Nanobody substitutions against sodium/calcium exchanger regulatory protein 1-like

The target is sodium/calcium exchanger regulatory protein 1-like from Branchiostoma.

Target sequence: MAGNNIAGKWKLHHNEGFEEFLEEMGAPYLARKAVGKSHPTQEIVINGDHVTIKFISMLMTREINFTIGQEFETEWSGQKNKAMARWEDGKLVMTETGARGKSTTSRYVDEDGMLQMVITSPKGLVCKRVFKKK

Starting nanobody, numbered sequentially along the chain: QVQLQESGGGLVQAGGSLRLSCAASRSIPSNYILNWYRQPPGMQRELVATIASGSITAYADSVKGRFTISRDRARNTVYLQMNSLKPEDTGVYYCNALSLLSPVQGVQDYWGQGTQVTVSS

Co-folded model of the target and the binder:
Amino acid sequence: MAGNNIAGKWKLHHNEGFEEFLEEMGAPYLARKAVGKSHPTQEIVINGDHVTIKFISMLMTREINFTIGQEFETEWSGQKNKAMARWEDGKLVMTETGARGKSTTSRYVDEDGMLQMVITSPKGLVCKRVFKKK
Amino acid sequence: QVQLQESGGGLVQAGGSLRLSCAASRSIPSNYILNWYRQPPGMQRELVATIASGSITAYADSVKGRFTISRDRARNTVYLQMNSLKPEDTGVYYCNALSLLSPVQGVQDYWGQGTQVTVSS
């Protein structure tokens, strides 16, 4: 049951390194400014080993469903990547592999009750998206 | 595969207005970011306006307050309303649809062929 405290509805509080992260992805500066104004909601449901994560914003609504320890596919605008998630040290750690390499996303609740979503890009850039419980 | 086609360009006197249209060949998903670029004569293409999710906008300082980007989802069309035009606004205007895929794929985008805007004194 480690990490089960990430379940629930979460609203973006702030980002760290997000503009640099979008730039690495290839987003132009006005697009980065526009996306930076978004405050998405993240909804996480955990039922045994099955996890659903829904990301809701004015920019997009995206849902992924997976089973811990089992490889699955993510889909981004018709492009599919291989992914797997597991519990590591109390954190939900998802690894995704595609044409540019490997990215890792860790989710955990910190001492202040904030959901940390920490993304490491293929080039090693670390981006943190910090969410508050709704 | 999305195909984009701009229209509405032309010759206009300084102080005038034009509305550019960018028609998409199919519905563009809501997660795409829609952009207008321009290429002034002899210069590199520059981003002038961005709209995300139909309501979140950003503009280059050179056009802020004069240009408005908007989207009509029912018509699969993006507009650029250009008011108080200046000779330095002259150039080829391009429509761009951008998808932020993922860290492991980056971005995917589509370009129109461009429409000429000429602003005379």

Every structure and every change in binding here comes from prediction rather than measurement.

The starting nanobody is our reference, and the first variant alters its CDR3 by L to N at position 100 and V to L at position 107. Its predicted grip is greatly loosened. Binder L100 lies loosely against a greasy patch including target M25, V35 and W76, while binder V107 shares a backbone hydrogen bond with M25. The variant cannot be placed reliably, so its contacts are unknown, but a polar asparagine may suit that patch poorly.

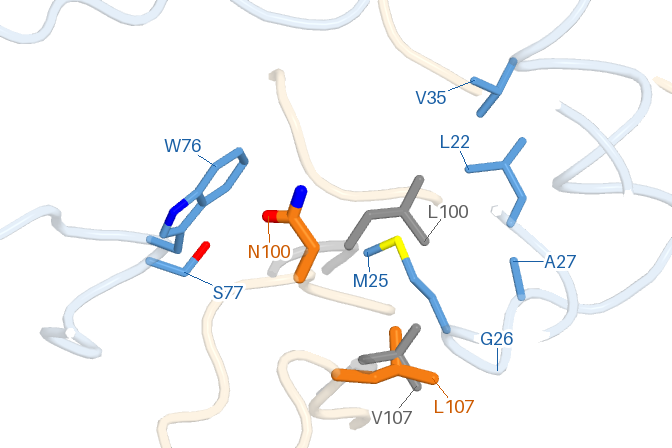
L to N at position 100 and V to L at position 107, overlaid on the reference pose near target M25, G26 and W76, with old side chains gray, new ones orange and target residues blue. Only one of the repeated predictions is pictured each time, with dashes for its possible hydrogen bonds; the description keeps to bonds found in a majority of the models.

With Y to A at position 59 in CDR2 and G to D at position 106 in CDR3, predicted binding strength is far lower than for the reference. Binder Y59 only grazes target L30, and binder G106 grazes target M25 and R100. No dependable complex emerges, and such faint contacts don't explain the loss. Perhaps the tyrosine supports the nanobody's fold, or the glycine permits a turn that CDR3 needs.

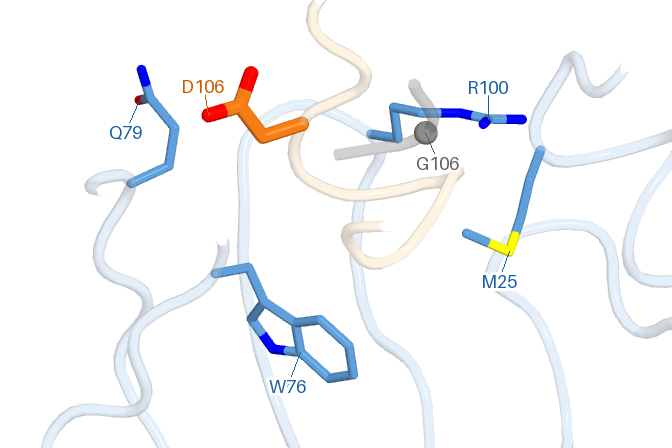
G to D at position 106, overlaid on the reference pose near target M25 and R100.

In the variant with I to M at position 33 in CDR1 and V to P at position 104 in CDR3, predicted recognition of the target is much poorer. Binder I33 rests on target A31. Binder V104 nestles against the target stretch from E96 to S103, making backbone hydrogen bonds with A99 and R100. The new binding mode is uncertain, but proline has no backbone NH to donate and could disrupt that pairing.

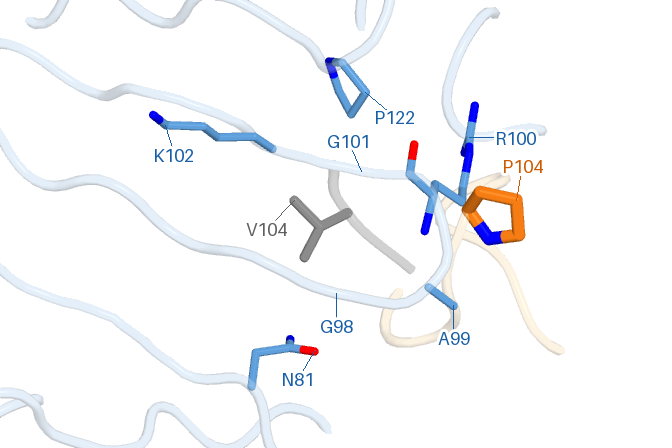
V to P at position 104, overlaid on the reference pose near target G98, A99 and R100.

Substituting T to L at position 50 in CDR2 and P to L at position 103 renders the binder far less sticky in the prediction. Binder T50 sits against the target helix at L30 and A31, and binder P103 against target F21 and S103. The variant has no trustworthy placement. Leucine might crowd either spot, and losing proline could also relax the loop's shape.

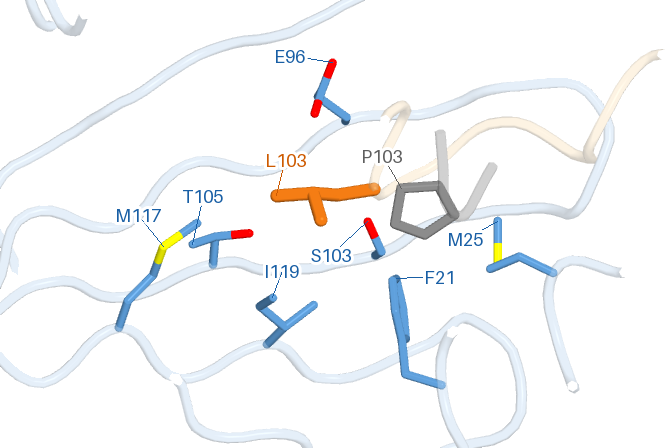
P to L at position 103, with target F21, M25 and S103.

The binder is next altered in CDR3 by L to F at position 101 and S to H at position 102. Its predicted grip is loosened. Where binder L101 leans on target W76, the phenylalanine meets target L22, M25 and A27. The histidine keeps the serine's contact with W76 but hydrogen bonds to target E96 instead of N81. Binder Q105 gains a bond to the backbone of target Q79, while binder N31 loses target M60 and binder S99 loses its bond to target S77. The larger rings seem to win contacts at their neighbors' expense.

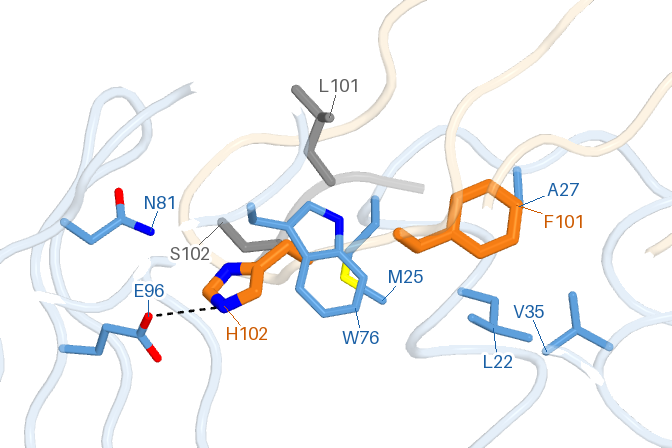
L to F at position 101 and S to H at position 102, with the old binder overlaid on the new pose near target M25, W76, N81 and E96.

With N to S at position 31 in CDR1 and A to V at position 58 in CDR2, predicted binding strength is higher than for the reference. Binder N31 touches target M60 and hydrogen bonds to target S77, whereas the serine pairs backbone to backbone with target L59. Binder A58 reaches only target L30, but valine also covers K33 and A34 on that helix. Better hydrophobic coverage may help offset the hydrogen bonds lost from binder S53 to target L59 and from binder T57 to target K37. Either substitution could be responsible, and both enter the reference.

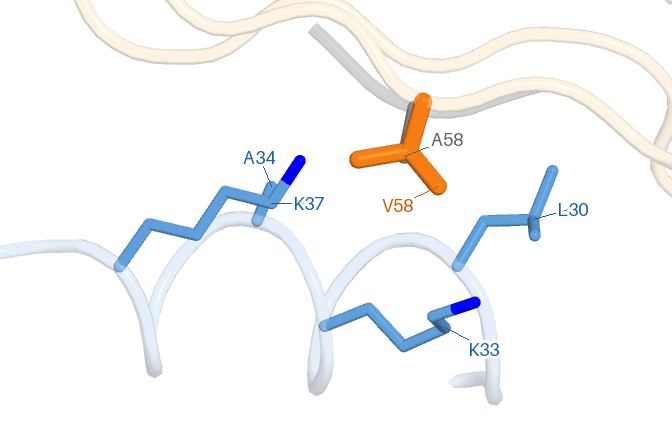
A to V at position 58, with target L30, K33, A34 and K37.

In the variant with S to N at position 99 and Q to D at position 105, both in CDR3, predicted recognition improves over the reference. The asparagine keeps the serine's hydrogen bond to target S77 and adds one to target W76. The aspartate keeps the glutamine's bond to target N81 and adds one to the backbone of target A99. Binder S31 and the backbone of binder L100 also engage W76, though some packing at binder positions 102 to 104 is lost. The richer polar network plausibly outweighs that, and this variant becomes the reference.

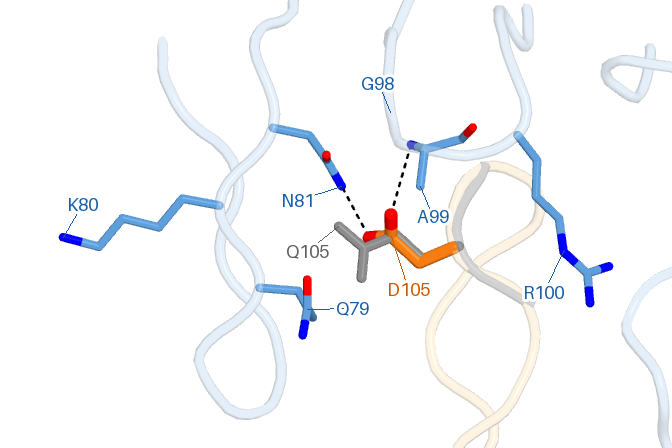
Q to D at position 105, with target Q79, N81, A99 and R100.

Substituting N to L at position 99 and S to G at position 102 renders the binder stickier in the prediction. Leucine gives up the asparagine's hydrogen bonds and simply lies against target S77, so a polar side chain is apparently unnecessary here. Binder position 102 makes only glancing contact before and after. Binder L100 now settles onto target M25 and binder P103 onto target W76, which binder S31 and L101 release, and binder S53 gains a bond to the backbone of target M58. Glycine may let the loop reseat, though its effect isn't separable from leucine's. Both carry forward.

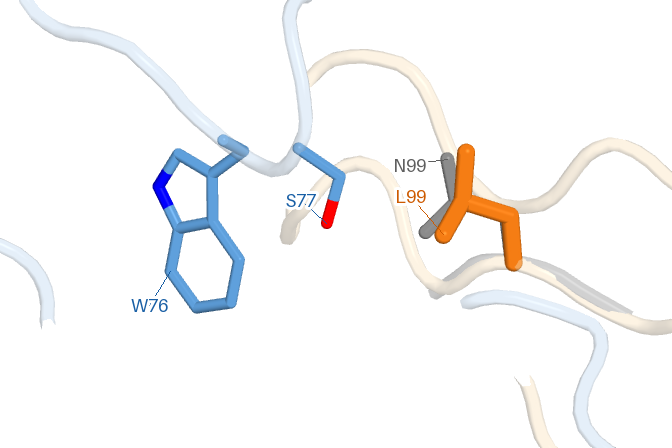
N to L at position 99, with target W76 and S77.

The binder is then altered by I to S at position 33 and V to L at position 104. Its predicted grip is greatly loosened, and no credible complex forms. In the reference, binder I33 still covers target A31, and binder V104 fits against target E96 to G98, K102 and S103. Serine removes hydrophobic surface, while the longer leucine might disturb the backbone pairing. Since methionine and proline also fare badly at these positions, shape may matter more than greasiness, but I can't say at which one.

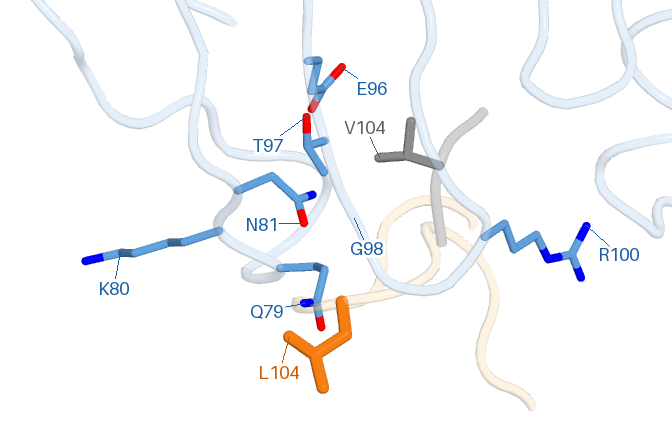
V to L at position 104, overlaid on the reference pose near target E96, T97, G98 and R100.

With I to Y at position 56 in CDR2 and L to Y at position 101, predicted binding strength is far lower than for the reference. Binder I56 lies among target A34, K37 and M58, and binder L101 now leans on target Q79. The variant's position on the target is unresolved. Either ring could be too bulky, which would fit the earlier result with phenylalanine at 101.

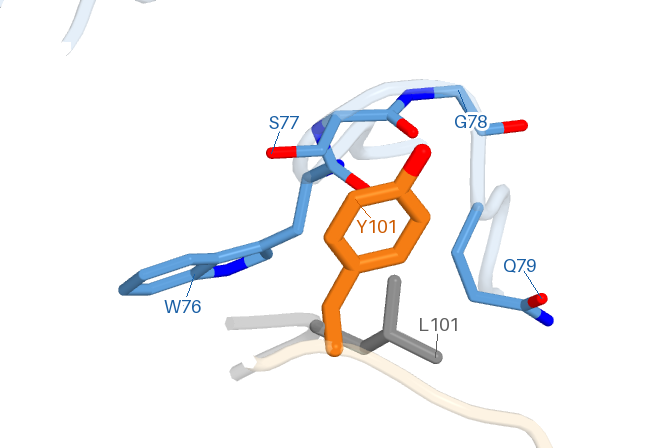
L to Y at position 101, overlaid on the reference pose near target W76, S77 and Q79.

In the variant with V to P at position 58 and L to A at position 101, predicted recognition is much poorer than in the reference. Proline retains target L30 and A34 but loses the valine's contact with K33. Alanine gives up the leucine's contact with target Q79 and merely brushes M25 and W76. Binder L100 also leaves M25, and binder P103 leaves W76. Packing thins in both CDR2 and CDR3, which probably accounts for the drop.

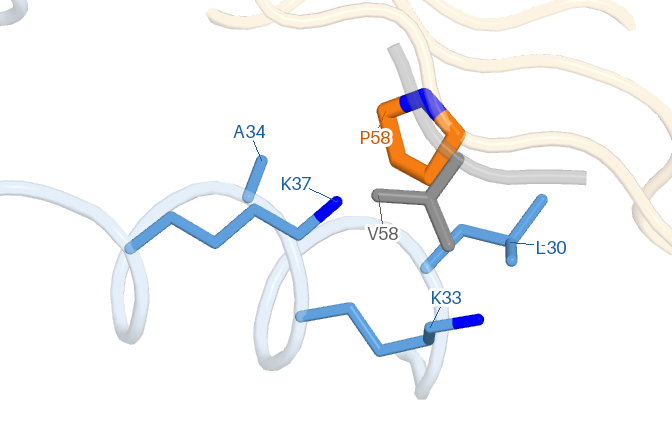
V to P at position 58, with target L30, K33 and A34.

Substituting I to V at position 56 and G to Y at position 106 renders the binder far less sticky in the prediction. The model cannot settle on a bound arrangement. Valine shortens the side chain that spans target A34, K37 and M58, while tyrosine adds a ring where glycine skims target M25 and R100. As with aspartate at 106, the loop may need glycine's flexibility or small size.

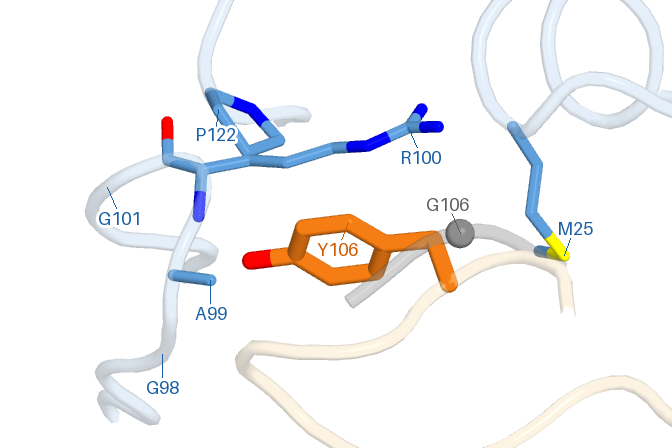
G to Y at position 106, overlaid on the reference pose near target M25 and R100.

The binder is altered by V to Y at position 58 and D to N at position 105. Its predicted grip is greatly loosened. The nanobody shifts on the target, and tyrosine keeps only target L30 of the valine's helix contacts. Asparagine loses the aspartate's hydrogen bonds to target N81 and A99, ending up faintly touching residues such as F21, E96 and R100. Binder L101 also leaves target Q79. The ring may displace the binder, or the lost charge may weaken the anchoring of CDR3.

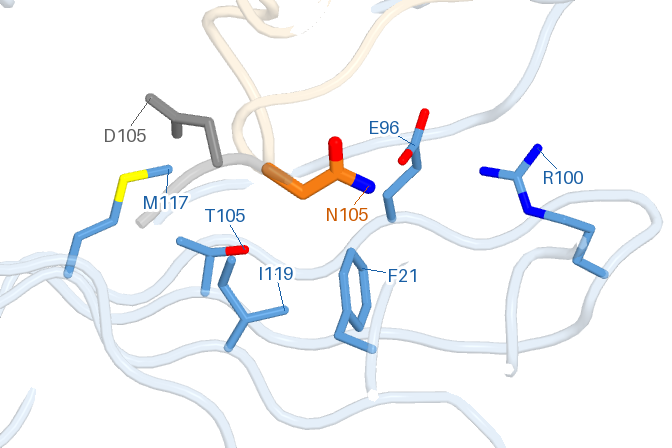
D to N at position 105, with the old binder overlaid on the new pose near target F21, E96 and R100.

With V to I at position 58 and G to L at position 106, predicted binding strength is far lower than for the reference. There is no reliable structure to inspect. Isoleucine adds just a methylene to the side chain facing target L30, K33 and A34. I suspect the loss of glycine more, given the other substitutions at 106, but this pair doesn't clear isoleucine.

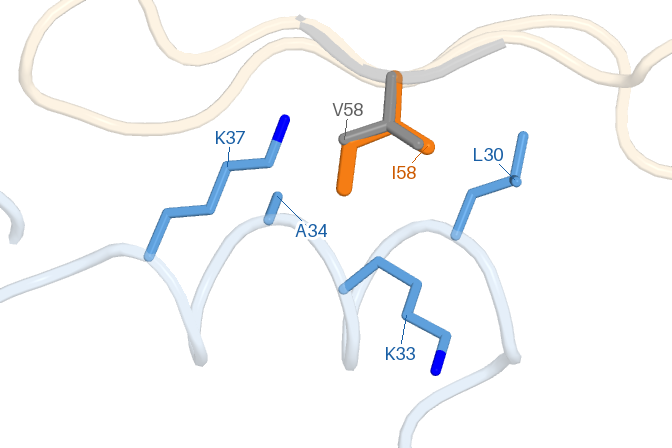
V to I at position 58, overlaid on the reference pose near target L30, K33 and A34.

In the variant with P to Y at position 103 and G to D at position 106, predicted recognition is much poorer than in the reference. Binder P103 fits among target F21, W76 and S103, where tyrosine may be too large. Aspartate at 106 could in principle pair with nearby target R100, but no convincing complex appears. Replacing both a proline and a glycine may well change the loop's shape.

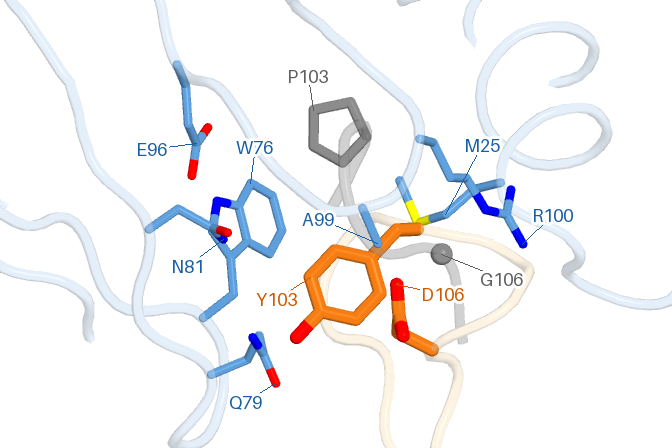
P to Y at position 103 and G to D at position 106, overlaid on the reference pose near target M25, W76 and R100.

The best design overall is therefore the reference carrying S31, V58, L99, G102 and D105. It is predicted to bind far better than the starting nanobody, with a confidently modelled interface.

Final sequence: QVQLQESGGGLVQAGGSLRLSCAASRSIPSSYILNWYRQPPGMQRELVATIASGSITVYADSVKGRFTISRDRARNTVYLQMNSLKPEDTGVYYCNALLLLGPVDGVQDYWGQGTQVTVSS

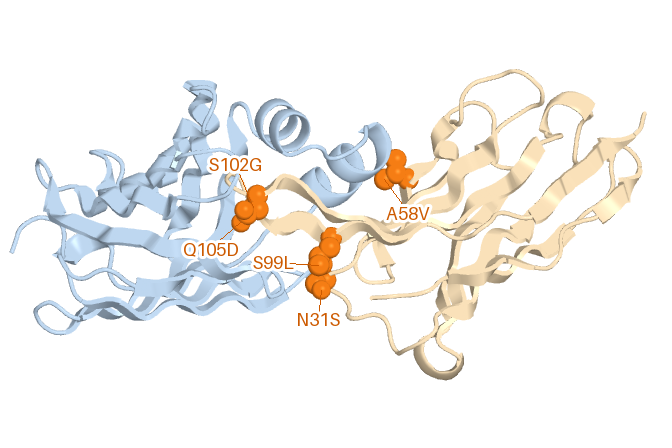
The whole final complex, with the target pale blue, the binder pale orange and the side chains that differ from the start as orange spheres.

Substitutions come in pairs throughout, so preferences at single positions are inferences. Around the target's L30 to K37 helix, the predictions favor modest, mostly hydrophobic side chains: binder I33, L47, T50, I56 and V58. Beside these, binder S30, S31 and S53 hydrogen bond to the backbone of target M58 and L59.

In CDR3, the predictions favor leucines at 98 to 101, against target P28, S77, M25 and Q79 respectively, followed by a flexible G102. Binder P103 supplies a compact ring beside target F21 and W76, V104 pairs its backbone with target A99 and R100, and V107 covers target M25 and G26. Position 105 appears to want a short hydrogen bond acceptor such as aspartate, reaching target N81 and A99.

The predictions argue against aromatic rings at binder positions 56, 58, 101 and 103, and against trimming I33, I56 or L101. They also favor leaving P103, V104 and G106 alone. That glycine hardly contacts the target, yet every variant replacing it is predicted to bind far worse.